The target was the lysozyme inhibitor LprI-like N-terminal domain-containing protein from Enterobacteriaceae, possibly a single domain of it: MKAYFLALPLLLSSAAAWSMSCDNPRSPYDTTYCAALEMVQGDRDLNQQYKNTMSVLSPAQKQIVKNAQISWLKVRDHECAEGSTLLLGCANEKMAARIALLKSIERECRNAGCDNANLSRIE

The starting binder was a 122-residue nanobody: QVQLVESGGGLVQAGGSLRLSCAASGRTFSIVAMGWFRQAPGKERDIVAAISISDGSTYYADSVKGRFTISRDNAKNTVYLQMNSLKPEDTAVYYCNAFLLNPNGEPLLGSWGQGTQVTVSS

Predicted complex (target, then binder):
């Protein structure tokens, strides 16, 4: 009687190498790294939206939004301070809100007209 | 409190290279990642690159991708920015910073140093 040779597939049980996934953070270190990545992406998105909003403004209106952006950065850094450091959760929320406000300004200036009171807003 | 010291800036012709260094010192929270930022006169501070300390994952701004390389040494808390094929638009003060985990598990961005000037002449 011939013995059956079962070719058993070699199951490599990888001990799950911890890989950074911001869809599913698994530790406070993962959460911190993901907050850093969010800040990186938020900073890029903010700069891009600022450029987009500026592109639809007159030179005088550009100065108003530039001054508002400078003021907003100071308020963010002050309100999100923990000693000499910055709370990333606080900063990321403020950047998301600022991006949304700049998008709203761009839409209004394209379609309905630029109200200088709206251009100077930081919240 | 972490202190960050940038070095390696200077004047270089377009197409040239520079290597920036950032040393983190002091006693404070756990460093999770480090990044390079730059600010040109009259412009906002922009992120350039970042590296995870835990797994070495890297991120680059589109404007520098393929030209700049962020790295860290084995001694930890020191990062480098190798800048190749430099362009006049790369002219800025370059800053490094750290992303930190405080004892409450909250993510922080470190404080800014003095920066290092990079000037790329045409």
């Amino acid at each position: 009687m011939k013995a059956y040779f079962l070719a058993l597939p070699l199951l490599l049980s990888s001990a799950a190498a911890w890989s950074m996934s911001c869809d599913n953070p698994r530790s406070p270190y993962d959460t911190t790294y993901c907050a850093a990545l969010e800040m990186v992406q938020g900073d890029r998105d903010l700069n891009q939206q600022y450029k987009n909003t500026m592109s639809v403004l007159s030179p005088a209106q550009k100065q108003i939004v530039k001054n508002a952006q400078i003021s907003w950065l100071k308020v963010r850094d002050h309100e999100c301070a923990e000693g000499s450091t910055l709370l990333l959760g606080c900063a990321n929320e403020k950047m998301a809100a600022r991006i949304a406000l700049l998008k709203s300004i761009e839409r209004e200036c394209r379609n309905a007209g630029c109200d200088n009171a709206n251009l100077s807003r930081i919240e | 409190q972490v202190q960050l010291v940038e070095s390696g800036g200077g004047l270089v012709q377009a197409g040239g290279s520079l290597r920036l260094s950032c040393a983190a010192s002091g006693r404070t929270f756990s460093i999770v990642a480090m990044g390079w930022f730059r600010q040109a006169p009259g412009k906002e501070r922009d992120i350039v690159a970042a590296i995870s300390i835990s797994d070495g994952s890297t991120y680059y701004a589109d404007s520098v991708k393929g030209r700049f390389t962020i790295s860290r040494d084995n001694a930890k808390n020191t990062v480098y920015l190798q800048m190749n094929s430099l362009k006049p638009e790369d002219t800025a003060v370059y800053y490094c910073n750290a992303f930190l985990l405080n004892p409450n598990g909250e993510p922080l961005l470190g404080s800014w140093g003095q920066g290092t000037q990079v000037t790329v002449s045409s």

The site combined a helical face, running from target Pro28 through Tyr29 and Tyr33 to Asn47, with a mostly loop stretch from target Glu82 to Gly89. The nanobody's CDR1, CDR2 and framework met the helical face, while CDR3 reached both parts. Numbering is sequential along each chain and follows no antibody scheme. Nothing was measured in a laboratory; all structures and outcomes were computed.

The first trial was p.Pro107Leu, and its predicted outcome for engagement of the target was a large loss. Pro107 in CDR3 had rested against target Thr32, Ala35 and Leu88, with a hydrogen bond between its backbone and that of Leu88. The leucine variant could not be placed reliably, so its contacts were unknown. Proline's compact ring probably both fitted this spot and held the loop in shape for backbone pairing. The starting design remained the template, the best design so far and the basis of the next trial.

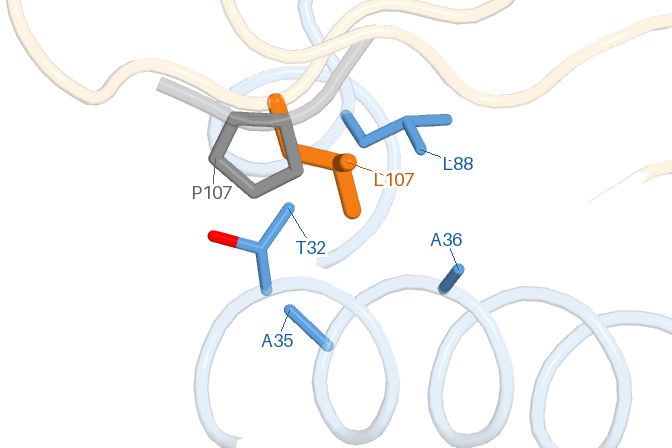
Close-up of p.Pro107Leu, with the old side chain in gray, the new one in orange, and target Thr32, Ala35, Ala36 and Leu88 in blue. Dashes in these pictures mark polar contacts in a single prediction; the description keeps to bonds found in a majority of the models.

With p.Asp55Leu + p.Phe99Met, the binder was expected to bind far less tightly. Asp55 in CDR2 had only grazed target Met20, whereas Phe99 in CDR3 had lain against target Ala36 and Leu88. No trustworthy complex emerged for the variant. Replacing a rigid aromatic ring with a flexible chain was the likelier cause, although neither substitution was tested alone. Both were dropped.

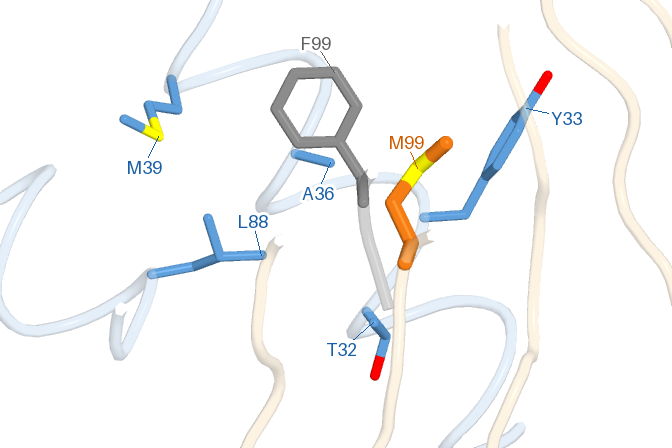
Close-up of p.Phe99Met with target Thr32, Tyr33, Ala36, Met39 and Leu88.

The substitution p.Leu108Ala appeared to improve predicted binding. Leu108 in CDR3 had leaned on target Thr85 and Leu87, while alanine only brushed the target stretch from Thr85 to Leu88. Elsewhere, binder Asp46 no longer sat close to the like charge of target Asp43. Both neighbours of position 108 paired with the target's backbone, so a smaller side chain may have let that segment settle more comfortably. This variant became the template.

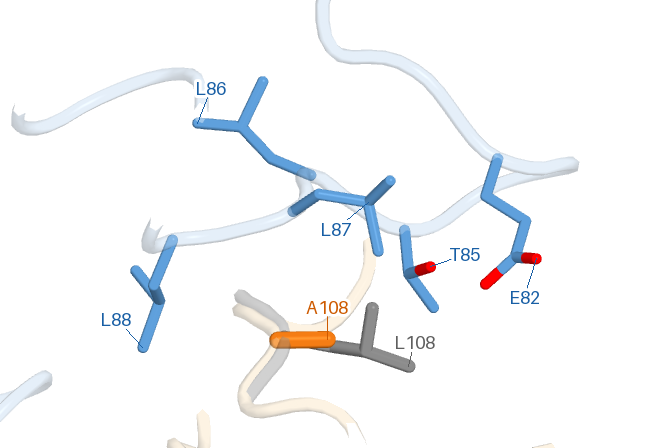
Close-up of p.Leu108Ala with target Glu82, Thr85, Leu86, Leu87 and Leu88.

The computed outcome of p.Ala33Gly for engagement of the target was an improvement. In the template, Ala33 of CDR1 made only faint contact with target Tyr33, and glycine made similarly faint contact with target Tyr29. Binder Phe99, however, gained packing against target Tyr29, while framework Ile47 lost its contact with target Val40. Removing the methyl group may have given the binder room or flexibility to bring the aromatic rings together. Gly33 was carried forward alongside Ala108.

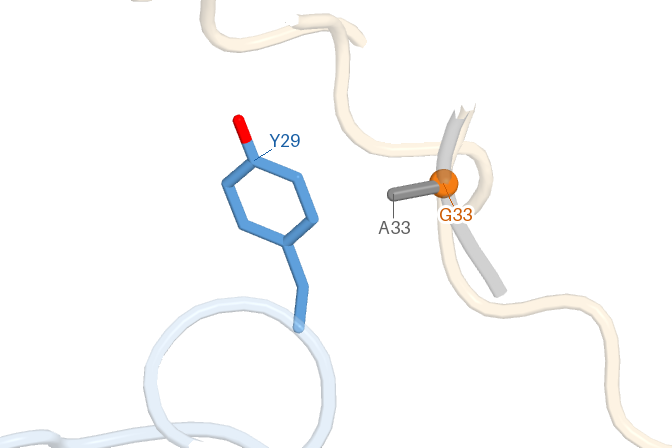
Close-up of p.Ala33Gly with target Tyr29, the old binder laid onto the new pose.

With p.Ala50Gln, the binder was expected to bind less tightly. Both residues at this CDR2 position touched target Tyr33, but the surroundings changed. Binder Val32, Phe37 and Tyr59 lost their packing against target Pro28, Val40 and Tyr33, respectively, although binder Ile47 regained target Val40. The longer, polar glutamine probably wedged apart surfaces that alanine allowed to meet. The template was kept.

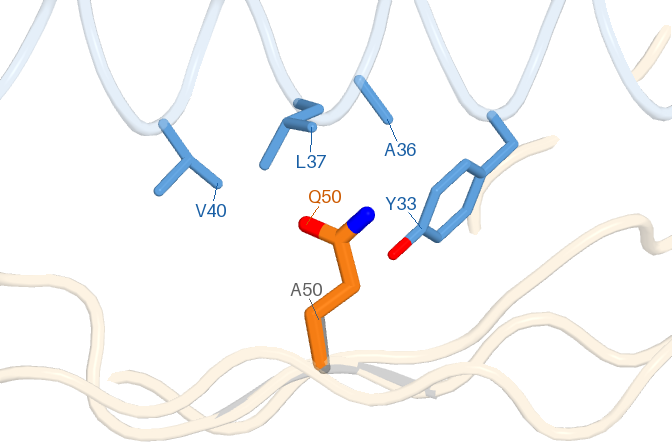
Close-up of p.Ala50Gln with target Tyr33, Ala36, Leu37 and Val40, the old binder laid onto the new pose.

The pair p.Leu101Thr + p.Asn104Arg appeared to improve modelled binding. Within CDR3, Leu101 had pressed against target Pro28, and threonine only skimmed target Pro28 and Thr32. Asn104 had lacked a steady partner, whereas arginine formed a salt bridge with target Glu82. Binder Glu106 also ceased to sit near that acidic residue. Better charge balance or a smaller, more polar residue at 101 could have helped, but this trial did not separate them. Both substitutions entered the template.

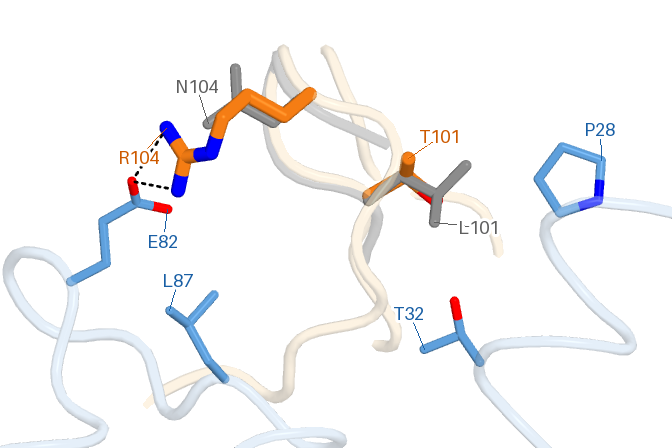
Close-up of p.Leu101Thr + p.Asn104Arg with target Pro28, Thr32, Glu82 and Leu87.

The predicted outcome of p.Ser111Pro was essentially no change in engagement. Ser111 in CDR3 had formed a hydrogen bond to the backbone of target Ser84, and proline packed against that residue instead. Either the new packing offset the lost bond or neither contributed much. The template retained serine.

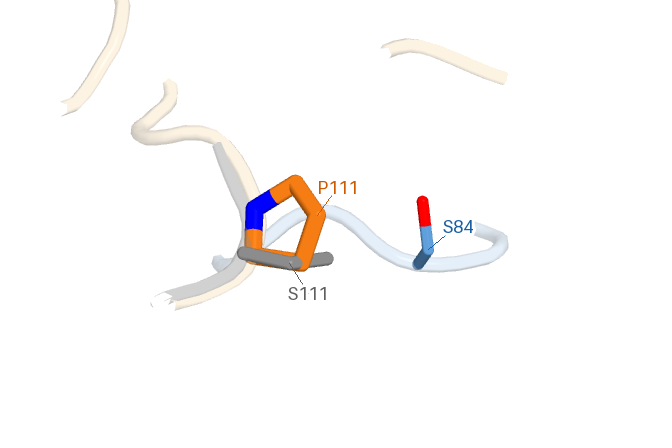
Close-up of p.Ser111Pro with target Ser84.

With p.Leu109Pro, the binder was expected to bind far less tightly. Leu109 in CDR3 had nestled against target Met39 and Leu88 while pairing its backbone with that of target Leu86. The variant's position on the target was too uncertain to interpret. Proline has no amide hydrogen to donate, restricts the backbone and lacks leucine's reach, so it could have disrupted both pairing and packing. It was not adopted.

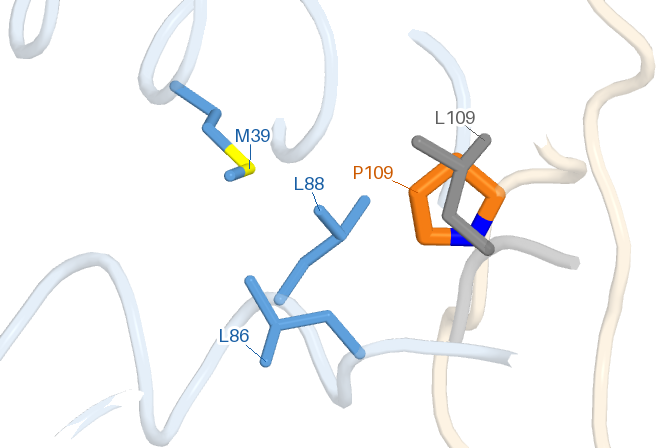
Close-up of p.Leu109Pro with target Met39, Leu86 and Leu88.

The pair p.Tyr59Ile + p.Arg104Val appeared to have little effect on predicted binding. Isoleucine at CDR2 position 59 preserved tyrosine's contact with target Tyr33. Valine gave up the salt bridge to target Glu82, and binder Glu106 again approached that like charge. Meanwhile, binder Gln1 and Phe29 gained packing against target Ser84 and Glu82, respectively. The salt bridge therefore looked dispensable, unless the other changes compensated for it. The template stayed as it was.

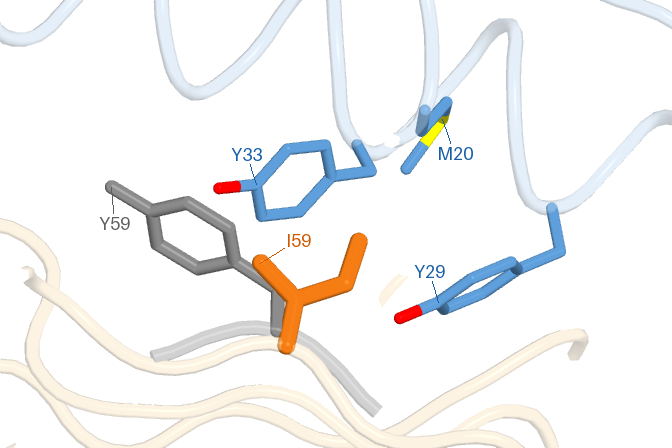
Close-up of p.Tyr59Ile with target Met20, Tyr29 and Tyr33.

The computed outcome of p.Ser54Asp for engagement of the target was no appreciable change. Neither residue at this CDR2 position made a consistent contact with the target, so the added charge probably faced solvent. The substitution was not carried forward.

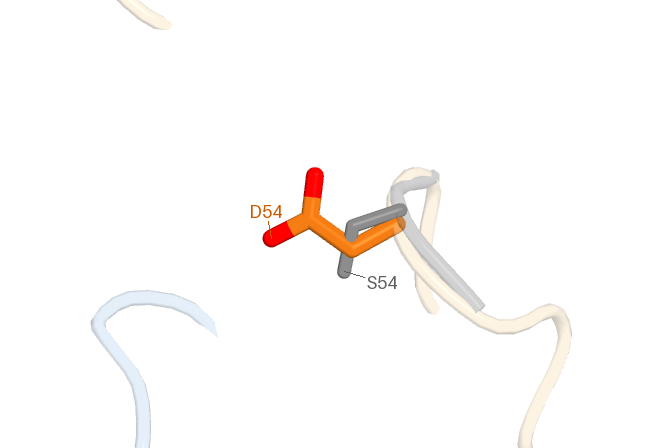
Close-up of p.Ser54Asp, with no target residue near enough to be drawn.

With p.Ser52Asp + p.Tyr59Phe, the binder was expected to bind about as tightly as the template. In CDR2, aspartate lay against target Tyr29 as serine had, and phenylalanine maintained the contact with target Tyr33. Binder Gln1 also picked up packing against target Ser84. The hydroxyl of binder Tyr59 seemed unnecessary, consistent with the earlier tolerance of isoleucine. Neither substitution was kept.

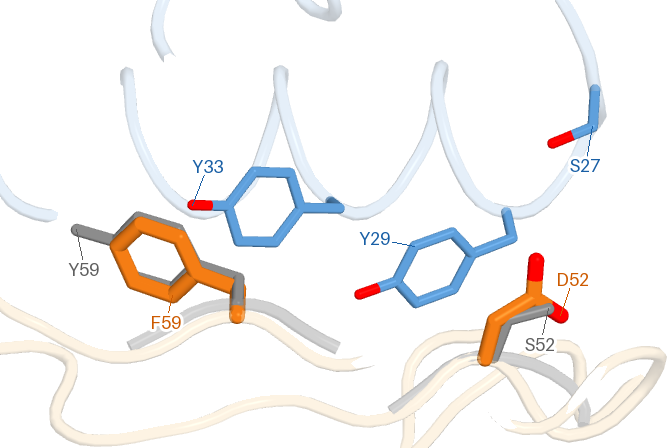
Close-up of p.Ser52Asp + p.Tyr59Phe with target Ser27, Tyr29 and Tyr33.

On its own, p.Ser52Asp appeared to leave modelled binding about the same. The contact with target Tyr29 again survived, and the carboxylate found no new partner. This suggested that the preceding pair had been individually neutral, with no gain masking a loss. The template kept Ser52.

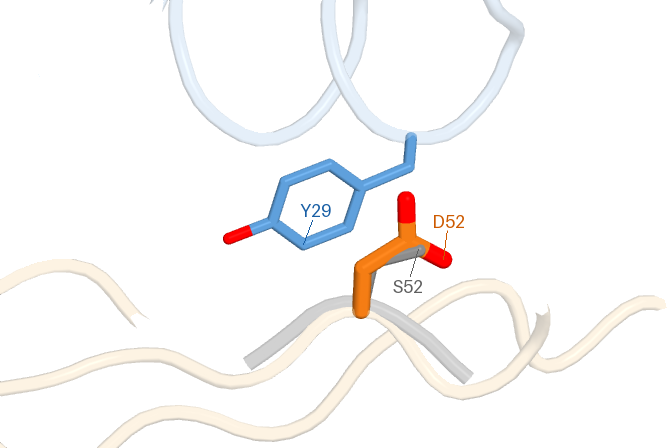
Close-up of p.Ser52Asp with target Tyr29.

The predicted outcome of p.Tyr59Trp + p.Leu109Phe for engagement of the target was a loss. Tryptophan stayed against target Tyr33 and added a hydrogen bond to it. Phenylalanine kept leucine's contacts with target Met39, Leu86 and Leu88 and also reached target Ala36, while binder Gln1 gained contact with target Ser84. These added contacts did not explain the result. Either larger ring might have strained the fit, but neither could be singled out, and the template was unchanged.

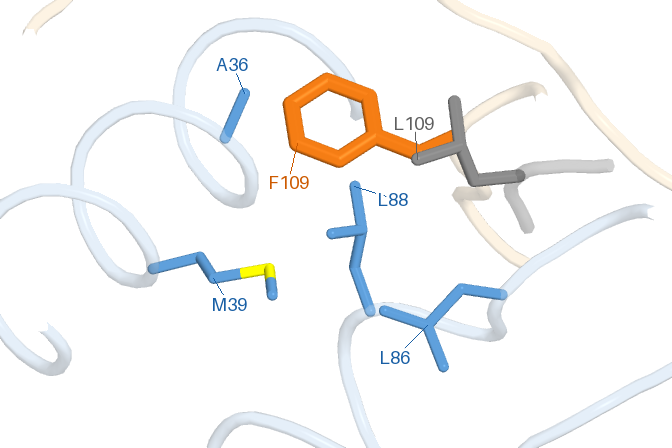
Close-up of p.Leu109Phe with target Ala36, Met39, Leu86 and Leu88.

With p.Arg104Lys, the binder was expected to bind about as tightly as before. Lysine preserved the positive charge but lost the salt bridge to target Glu82 and had no stable partner. Together with the valine variant, this implied that the bridge contributed little and could not be assumed to explain the gain from p.Leu101Thr + p.Asn104Arg. Arginine remained in the template.

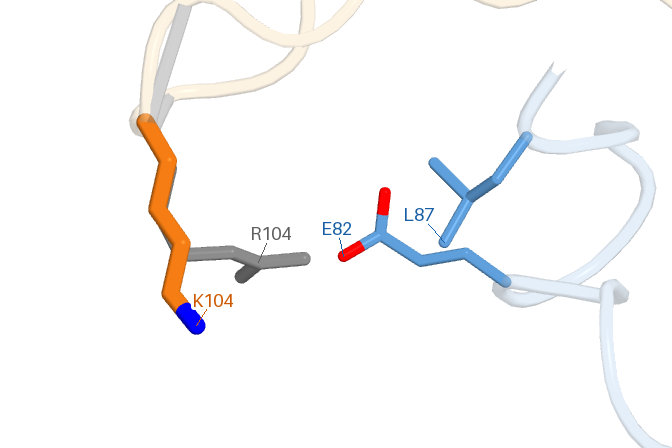
Close-up of p.Arg104Lys with target Glu82 and Leu87.

The pair p.Val32Pro + p.Leu109Gly appeared to impair predicted binding severely. Proline in CDR1 maintained valine's contacts with target Pro28 and Tyr29. Glycine retained the backbone hydrogen bond to target Leu86 but had no side chain to offer target Met39 and Leu88. Binder Tyr59 and Ala108 also lost their packing against target Tyr33 and Leu87, respectively. Emptying the hydrophobic site at 109 was the more plausible cause, though an effect of Pro32 could not be excluded. Both substitutions were discarded.

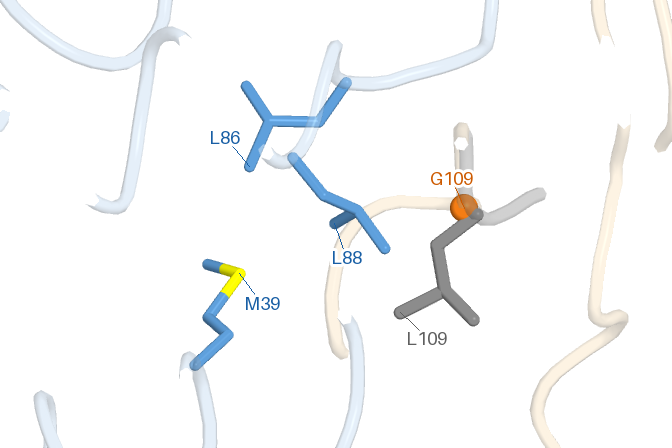
Close-up of p.Leu109Gly with target Met39, Leu86 and Leu88.

The best design overall carried p.Ala33Gly + p.Leu101Thr + p.Asn104Arg + p.Leu108Ala: QVQLVESGGGLVQAGGSLRLSCAASGRTFSIVGMGWFRQAPGKERDIVAAISISDGSTYYADSVKGRFTISRDNAKNTVYLQMNSLKPEDTAVYYCNAFLTNPRGEPALGSWGQGTQVTVSS

It was predicted to bind far better than the starting nanobody, and its interface was modelled with confidence.

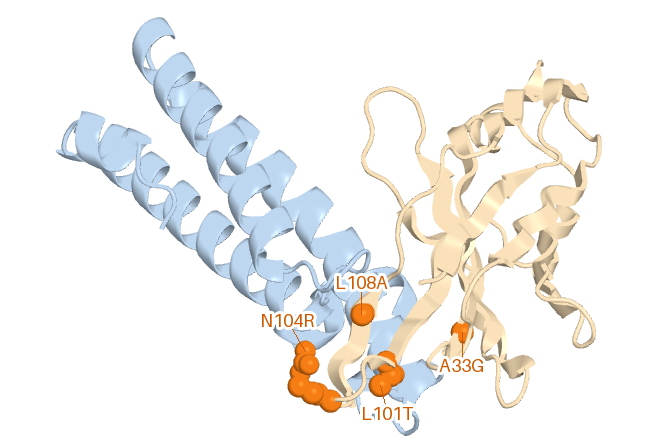
The whole final complex, with the target in pale blue, the binder in pale orange and side chains that differ from the start as orange spheres.

Taken together, the predictions favored a CDR3 that paired its backbone with target Leu86 and Leu88 and set hydrophobic side chains between that stretch and the helical face. The interface appeared to rest on binder Pro107, Leu109 and probably Phe99, whose ring finally lay against target Tyr29, Thr32, Tyr33 and Ala36. Around these anchors, small residues were preferred: glycine at binder position 33 and alanine at 50 and 108. Binder Thr101 and Arg104 were favored as a pair, without evident need for the salt bridge. Binder positions 52, 54, 104 and 111 tolerated the changes tried, and 59 accepted isoleucine or phenylalanine in paired trials. The predictions argued against leucine at 107, glutamine at 50 and proline at 109. On the less direct evidence of paired substitutions, they also favored keeping an aromatic ring at 99 and a leucine-sized side chain at 109, avoiding both an empty space and extra bulk there.